# Designing a minibinder against cytidine deaminase

The target is cytidine deaminase from leotiomyceta.

Target sequence: MSTTPPLPPPQTTTTEPPQNLHGLSPAQFALLKQKTLSAKSHAYCPYSRFPVGACLLAAPPQATAAAAEPATYITGANVENASYPTGICAERTALAKAVTDGHRAFAALAVAADTETPASPCGMCRQFVREFCAADMPVFMFDREGGCVVVTLGELLPMSFGPEQLLGREGGERA

Starting binder: NKLYDEMIEKYKDNKTKVESFLFYYENWDNDPDVKELLSYKSEEEQRILKEFLKRLKKYLEEQSQ

Computed backbone of the complex, before any changes:
């Protein structure tokens, strides 16, 4: 009886995907979400106890490979230090790994934290991300429940930066 | 059969979920990301899911006529 029809393949939560996936397929978004949320468990955060996960979706290495090559997902999580300035945020661990593995172009970035509403990357991490990622790249931000807001990297880097500039409320256009 | 009908009733009006489900069905054997997503499920769960998606697609085609 436990073999009766399972629930559909998305996560056990009922959080809907964003209507605009910025070019990602539904499967790519689902994997990005799953890997980003899972990445929180790899954080080293004894000081804040605030785990953050990140995942990059690498762009195909060349245009000719775009349709044929499997997507590459590179995860990261925050690594804290007793000397706080030497800590590394989740986004930077993912990017450093991806770049040292030879990736130079990215189709998406996702971040996840244990927050009631989606949290944005910190200001220092956005500058590091901007070095390797185009302004039109989507940045997916997940909350504790898997609720999601997406904006472009360029939208995260306004001349004045604050939470209200990132969030149109999760339910606005996206619910 | 009744369970599949219940699942169809549950999701038929959720546009984004339906679009995702149809993408999975249409790309079941060809898309590496769909294959990875399915790899987390048992063979029996995959079979049941595929049958659900087949029936959902048929239902939606019938509603468009």
């Amino acid at each position: 009886m436990s073999t009766t029809p399972p629930l559909p393949p998305p996560q056990t939560t009922t959080t809907e995907p964003p209507q605009n996936l910025h070019g990602l397929s539904p499967a790519q978004f689902a994997l990005l979400k799953q890997k980003t949320l899972s990445a929180k468990s790899h954080a080293y955060c004894p000081y804040s106890r605030f785990p953050v996960g990140a995942c990059l979706l690498a762009a195909p290495p060349q245009a000719t490979a775009a349709a044929a090559e499997p997507a590459t997902y590179i995860t990261g999580a925050n690594v804290e230090n007793a000397s706080y300035p030497t800590g590394i945020c989740a986004e930077r661990t993912a990017l450093a790994k991806a770049v040292t593995d030879g990736h130079r172009a990215f189709a998406a970035l996702a971040v996840a934290a244990d927050t009631e509403t989606p949290a944005s990357p910190c200001g220092m991490c956005r500058q590091f991300v901007r070095e390797f990622c185009a302004a039109d790249m989507p940045v997916f931000m997940f909350d504790r429940e898997g609720g999601c807001v997406v904006v472009t990297l360029g939208e995260l880097l306004p001349m004045s930066f604050g939470p209200e500039q990132l969030l149109g409320r999760e339910g606005g256009e996206r619910a | 059969n009744k369970l599949y009908d219940e699942m169809i009733e549950k999701y038929k009006d959720n546009k984004t979920k339906v679009e995702s489900f149809l993408f999975y069905y249409e790309n079941w054997d060809n898309d590496p990301d769909v294959k990875e997503l399915l790899s987390y499920k048992s063979e029996e769960e995959q079979r049941i899911l595929k049958e659900f998606l087949k029936r959902l697609k048929k239902y939606l085609e019938e509603q468009s006529q």

All structures here are computed rather than measured, and every effect comes from comparing predicted interfaces.

## The target's N-terminal loop

The first candidate is T16→N/K41→F. Binder T16, in helix 2, rests on target Q19, while K41, in a loop, has no steady partner. The variant is predicted to bind better than the start and becomes the reference, the best design so far, on which the next candidate is built.

N16 lies against target E16, P17 and Q19 and hydrogen bonds to the P17 backbone, while F41 meets target P10. Both suit a proline-rich loop, which offers exposed carbonyls to an amide and nonpolar rings to an aromatic group. Either could account for the gain.

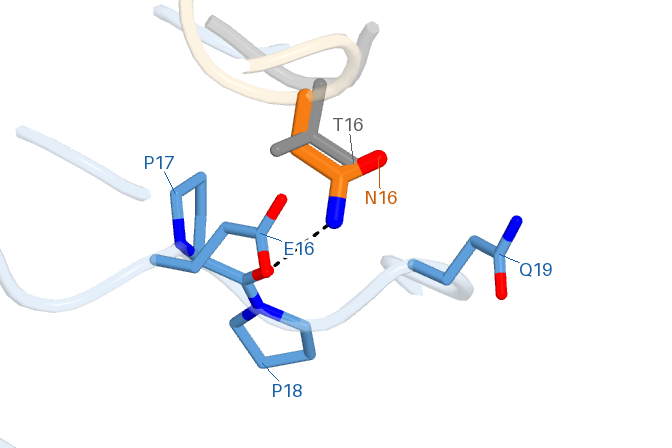
T16→N beside target E16, P17, P18 and Q19, with the old side chain in gray, the new one in orange and target residues in blue. Each close-up shows one of several predicted models, with close polar atoms joined by dashes; the text follows the consensus of the predictions, so the two can differ.

Next comes N14→S/K17→L/F23→Y/F41→Y. Binder N14 touches target E16, K17 touches P17, F23 covers S25 and P26, and F41 sits on P10. The predicted outcome is a gain in binding, and all four replacements enter the reference.

L17 and Y23 keep their predecessors' partners, and S14 only grazes target E16. Y41 now lies on target P8 and P9 and hydrogen bonds to their backbone. A ring that also carries a donor is a plausible source of the gain, though its effect is not isolated.

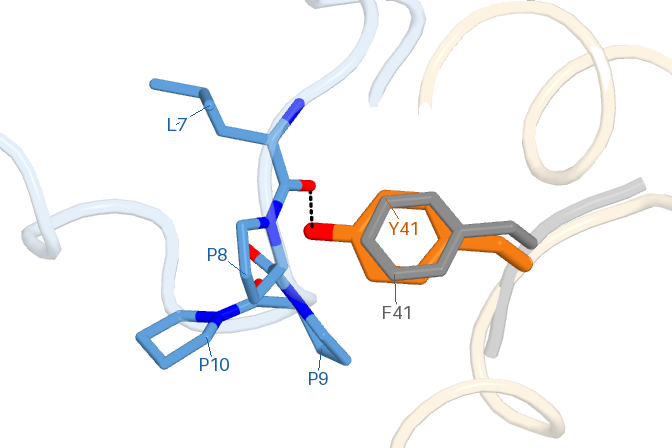
F41→Y with target L7, P8, P9 and P10.

## Helix 3 and its neighbors

In P32→E/E36→Q, both replacements fall in binder helix 3. P32 nestles against target A68, E69 and P70, while E36 touches L31 and P70 and forms a salt bridge with K35. In the model, the pair pushes binding downward, so the reference stands.

E32 retains only target P70, and Q36 only L31. Binder D33 also loses its hold on target P70 and the A71 backbone. Removing the salt bridge probably costs something, as may placing a negative charge near target E69.

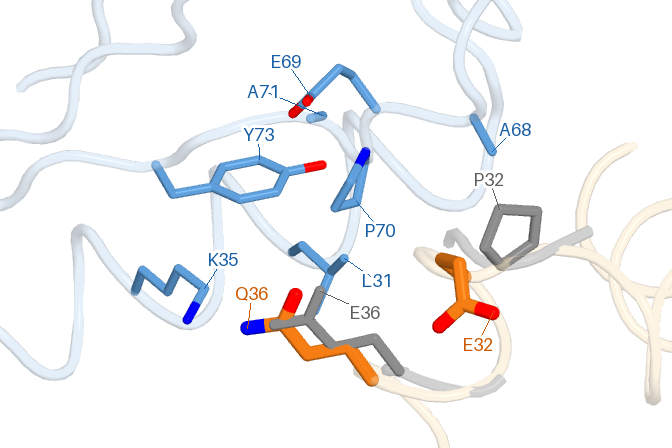
P32→E/E36→Q with target L31, K35, A68, E69, P70, A71 and Y73.

The candidate F21→W/L37→R alters two hydrophobic contacts: binder F21, in helix 2, touches target L7, and L37, in helix 3, lies on A30 and L31. The pair appears strongly unfavorable to predicted binding and is dropped.

The model finds no reliable placement for the binder, so new contacts cannot be read. Arginine would bring charge onto a nonpolar patch of the target helix, but the bulkier tryptophan could also be responsible.

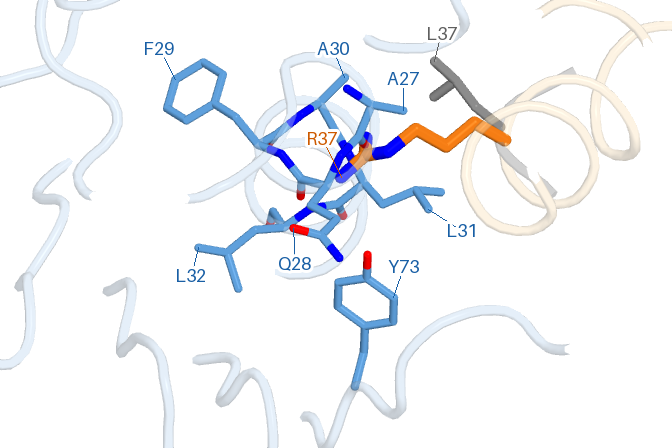
L37→R, laid onto the reference pose, with target A27 through L32 and Y73.

Y11→Q/Y24→M/V34→Y/L37→P spans three binder helices. Y11 touches target T14, Y24 covers P26 and A27, V34 skims A27, and L37 lies on A30 and L31. Relative to the reference, this set sharply reduces predicted binding, and it is discarded.

No dependable complex emerges. Proline lacks the backbone NH that a helix needs and may distort helix 3, although the loss of two aromatic contacts offers another explanation.

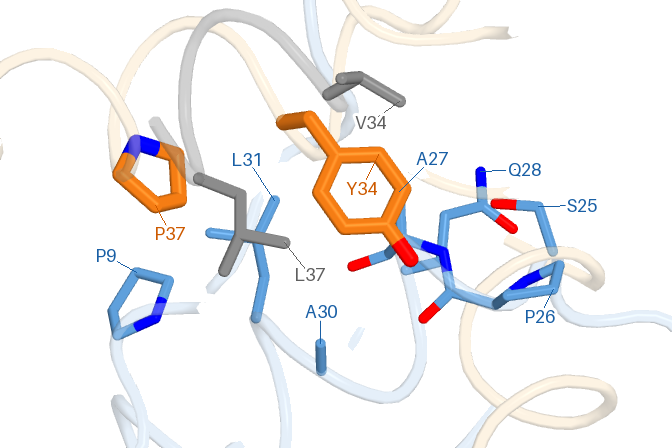
V34→Y/L37→P, laid onto the reference pose, with target P9, S25 through Q28, A30 and L31.

Y24→F/V34→L revisits two of these positions, where binder Y24 covers target P26 and A27 and V34 scarcely reaches A27. As far as predicted binding goes, the pair is beneficial, and it joins the reference.

F24 keeps both partners and adds target T13, while L34 remains marginal. Elsewhere, binder M7 gains target P9, L37 gains Q34, and D33 gains A27 but loses a hydrogen bond to Q28. The two nonpolar replacements may let the helices settle more closely on the target, but their shares cannot be separated.

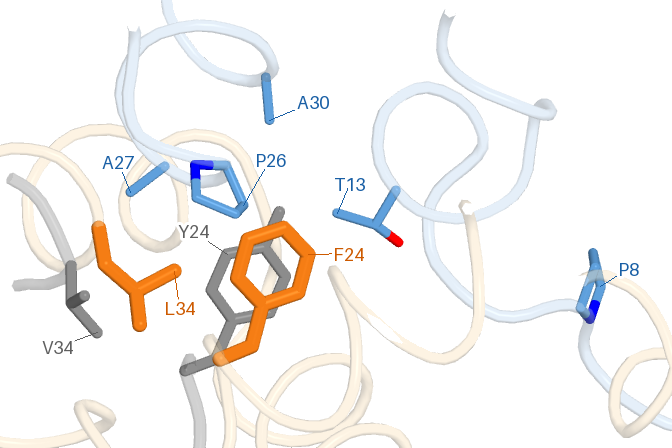
Y24→F/V34→L with target P8, T13, P26, A27 and A30.

## Along the binding face

In L17→N/Y23→H/L49→I, binder L17 starts against target T14 and P17, Y23 against S25 and P26, and L49, in helix 4, against P9 and P10. The variant is predicted to bind much worse and is not kept.

The binder shifts. N17 merely brushes the target loop, H23 retains only target P26, and I49 only P10. Binder M7, F24 and D33 lose contacts too. Packing thins at all three replaced sites, which may together unseat the binder.

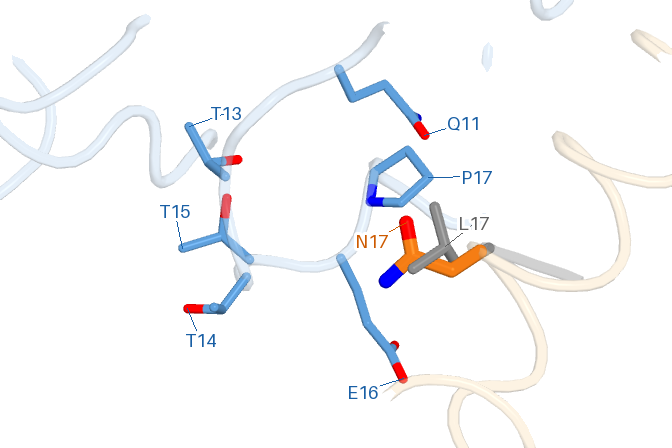
L17→N with target Q11 and T13 through P17.

P32→M/D33→S concerns the start of helix 3. Binder P32 touches target A68, E69 and P70. D33 lies against A27, Q28, P70 and Y73, and hydrogen bonds to Y73 and the A71 backbone. The computed outcome is a large loss of binding, leaving the reference in place.

The binder's position becomes uncertain. Serine is probably too short and lacks the carboxylate needed to reproduce the D33 network, while methionine gives up the rigidity of proline. Both candidates that remove P32 so far fare worse, though neither changes it alone.

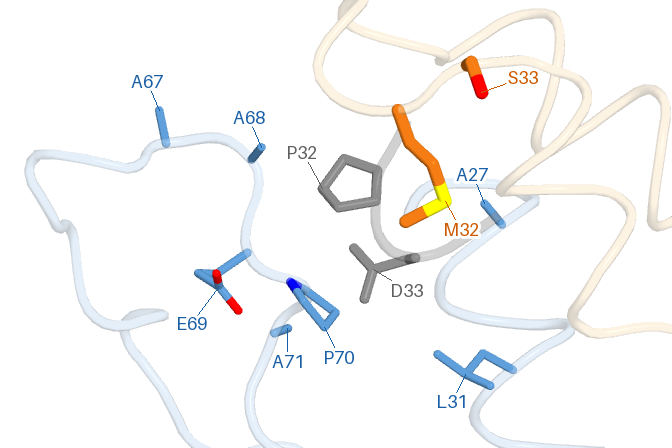
P32→M/D33→S, laid onto the reference pose, with target A27, L31 and A67 through A71.

The next candidate is L3→D/Y23→L/L37→V/Y41→Q. Binder L3, in helix 1, touches target P6, Y23 covers S25 and P26, and L37 spans A30, L31 and Q34. Y41, in this reference, rests on P10 and hydrogen bonds to T12 and Q34. Together the replacements drive predicted binding steeply downward and are set aside.

The model cannot settle on a pose. Valine is nonpolar but shorter than leucine and less suited to a helix, so hydrophobicity alone may not suffice at position 37. With two rings removed and a charge added, however, other causes are just as possible.

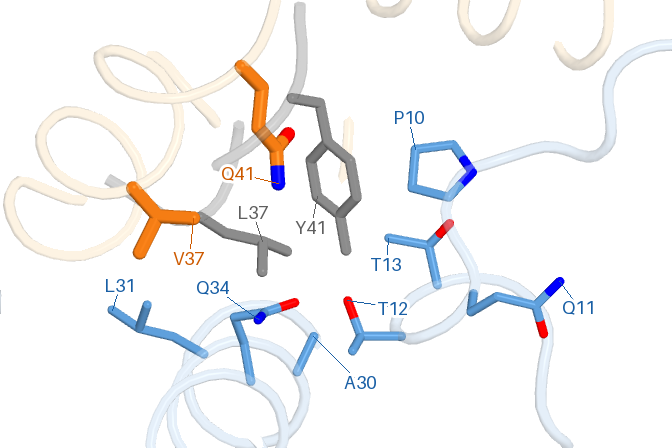
L37→V/Y41→Q, laid onto the reference pose, with target P10 through T13, A30, L31 and Q34.

L17→M/Y23→F/L37→Q/Y41→F changes binder L17, on target T14 and P17, and Y23, on S25 and P26. It also replaces L37, on the target helix, and Y41, which bonds to T12 and Q34. This combination seems highly unfavorable to modelled binding, and the reference is unchanged.

Again no trustworthy arrangement is found. Glutamine puts a polar group on the target's A30 and L31 patch, and F41 cannot make the hydroxyl's hydrogen bonds. An earlier reference tolerated both F23 and F41, which casts some suspicion on Q37.

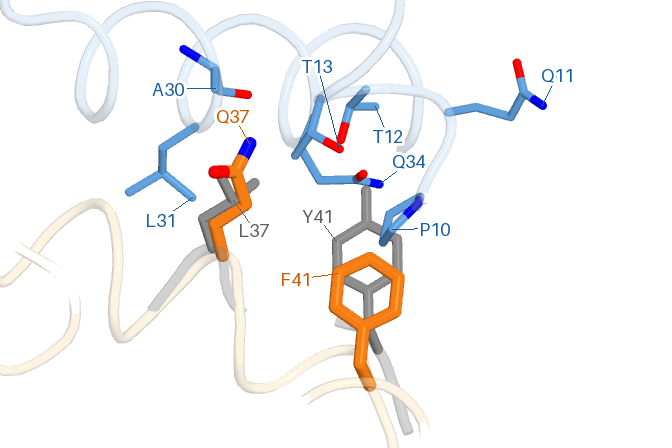
L37→Q/Y41→F, laid onto the reference pose, with target P10 through T13, A30, L31 and Q34.

In L17→S/S20→T/L37→K/I48→R, two of the old binder residues are peripheral: S20 grazes target P17 and P26, and I48 grazes L7. L17 sits on target T14 and P17, and L37 on A30, L31 and Q34. The variant greatly reduces expected binding and is not carried forward.

There is no reliable pose to inspect. Arginine, proline, valine, glutamine and lysine at position 37 have now all accompanied this result. The pattern suggests that leucine fits this patch in both shape and polarity, although each test includes other replacements.

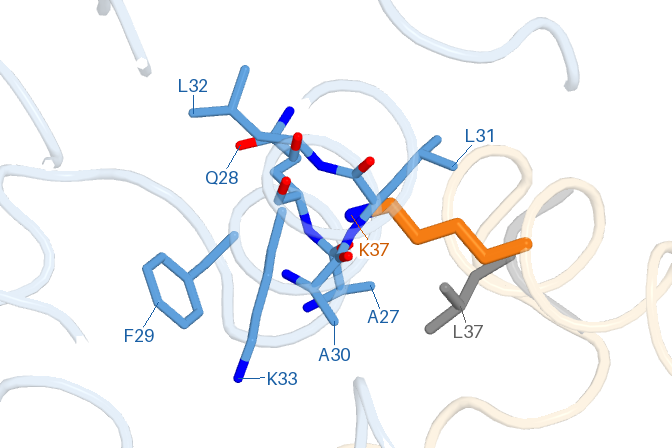
L37→K, laid onto the reference pose, with target A27 through K33.

L3→Q/Y23→P replaces the binder leucine on target P6 and the tyrosine on S25 and P26. For predicted binding, the pair is severely detrimental, and it is dropped.

The model gives no convincing complex. Proline both removes the aromatic surface and is likely to bend helix 2, which carries several neighboring contacts. A cost from Q3 cannot be excluded.

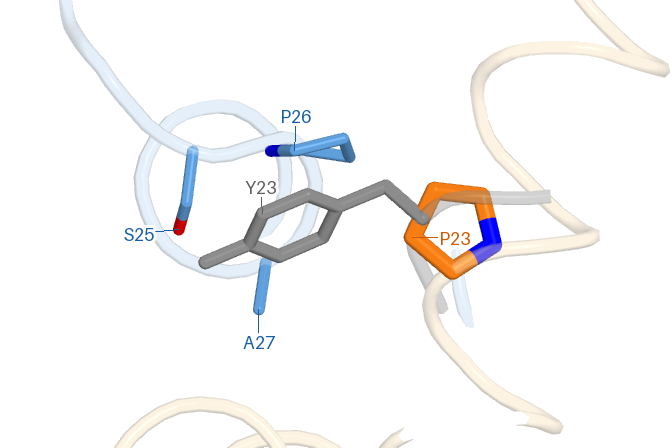
Y23→P with target S25, P26 and A27.

## Helix 2 and target P17

L17→M/Y23→F repeats half of an earlier candidate, changing binder L17, on target T14 and P17, and Y23, on S25 and P26. The variant is predicted to bind worse, so the reference stays.

M17 runs along target T14 through P17, F23 adds A27, and binder S14 gains a hydrogen bond to E16. These broader contacts do not explain the decline. The loss is milder than when L37→Q/Y41→F is also present, which implicates one or both of those replacements in the earlier collapse.

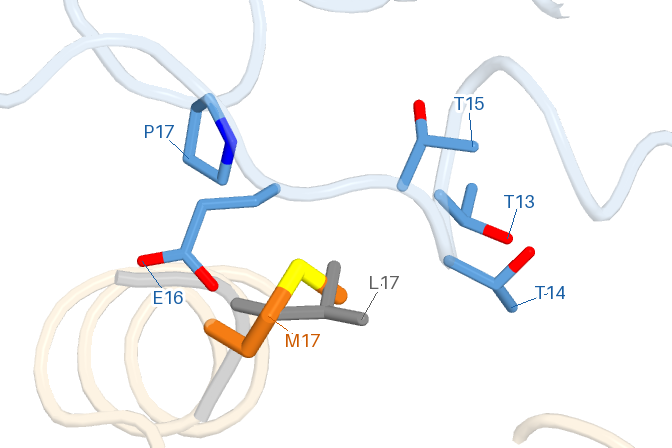
L17→M with target T13 through P17.

In L17→Q/S20→I/S39→T, binder L17 touches target T14 and P17, S20 only just reaches P17 and P26, and S39, in helix 3, has no lasting contact. The predicted outcome is stronger binding, and this candidate becomes the reference.

The pose shifts, and I20 fits against target P17, P26 and F29. Q17 keeps P17, while T39 still has no steady partner. The binder's K15 backbone gains a hydrogen bond to target E16, and F24 gains A30 while leaving T13. Isoleucine filling a nonpolar gap among three rings is the likeliest benefit, though it is not tested alone.

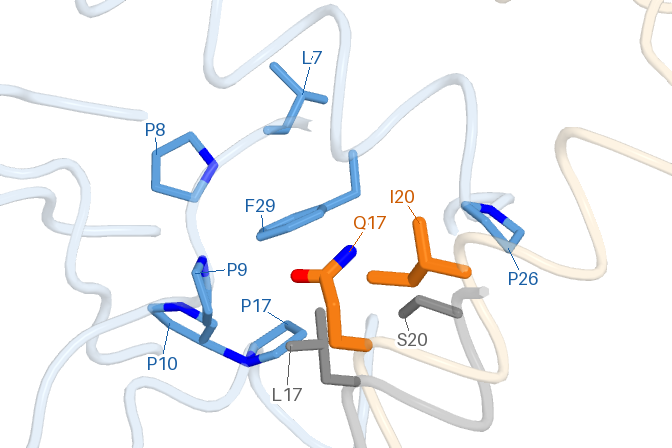
L17→Q/S20→I with target L7 through P10, P17, P26 and F29.

N16→Q/P32→N acts at two separate sites. Binder N16 lies against target E16, P17 and Q19, hydrogen bonding to E16 through its own backbone and also to the backbone of P17. P32 rests on target A68, E69 and P70. The pair lowers computed binding and is not adopted.

Q16 still touches target P17 and Q19 but makes neither hydrogen bond, and the bond from binder K15 disappears. Its extra methylene may misplace the amide. N32 bonds to the target A68 backbone yet packs only against P70, so it may contribute to the loss as well.

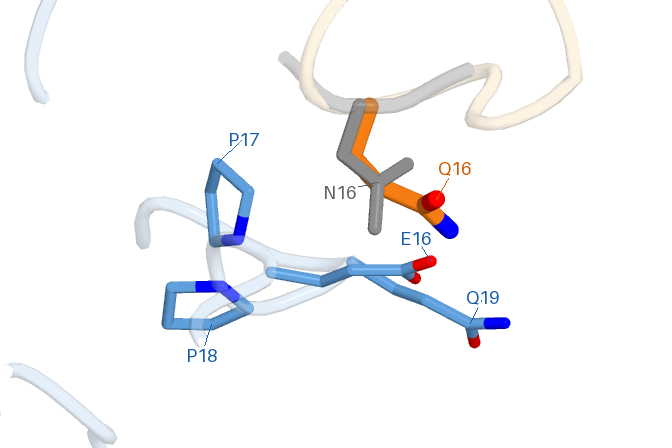
N16→Q with target E16, P17, P18 and Q19.

I20→S/E45→H/F52→N restores serine where binder I20 meets target P17, P26 and F29. In binder helix 4, E45 skims target S2, and F52 has no steady target contact. The set appears unfavorable to predicted binding, and the reference is retained.

The pose moves, S20 only brushes target P17 and P26, and the backbones of binder K15 and N16 lose their bonds to E16. H45 reaches target P6, while N52 makes no steady contact. The result supports a role for I20, although losing F52 could also loosen the binder's own fold.

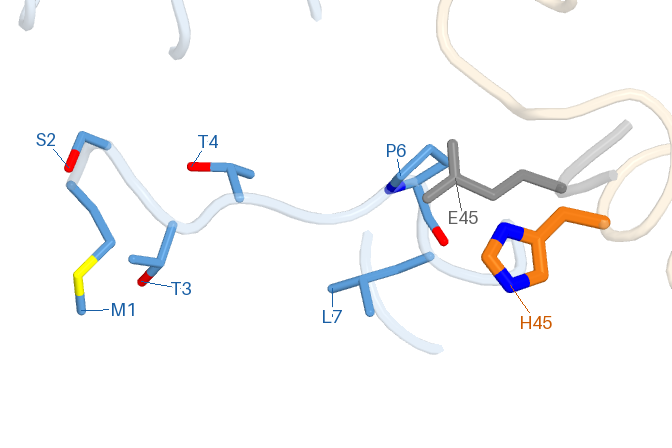
E45→H with target M1, S2, T3, T4, P6 and L7.

## What the target wants

The best design is the reference established by L17→Q/S20→I/S39→T. It is predicted to bind far better than the start, and its interface is modelled with confidence.

Final binder: NKLYDEMIEKYKDSKNQVEIFLYFYENWDNDPDLKELLTYYSEEEQRILKEFLKRLKKYLEEQSQ

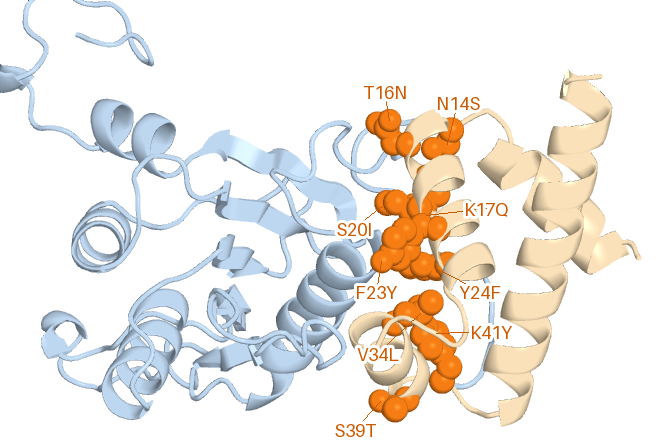
The whole final complex, with the target in pale blue, the binder in pale orange and side chains that differ from the start as orange spheres.

The predictions favor a binder whose helix 2 links the target's proline-rich loop to the helix beginning at P26. Asparagine at binder position 16 supplies hydrogen bonds around target E16 and P17. Isoleucine at 20 fills the space among target P17, P26 and F29, while aromatic residues at 23 and 24 cover S25 through A27 and A30. Position 17 accepts either leucine or glutamine in the right context.

In binder helix 3, they favor P32 against target A68 through P70, D33 bonding to A71 and Y73, and E36 paired with K35. L37 covers target A30, L31 and Q34, with binder Y40 also on Q34. Tyrosine at 41 accompanies an earlier gain but is not among the final design's steady contacts.

Because replacements come in groups, these preferences are inferences. The predictions argue against proline within the contact helices, charged, polar or shorter side chains at 37, loss of the ring at 23, and disturbance of P32 and D33. They also show that touching more of the target does not by itself improve a design.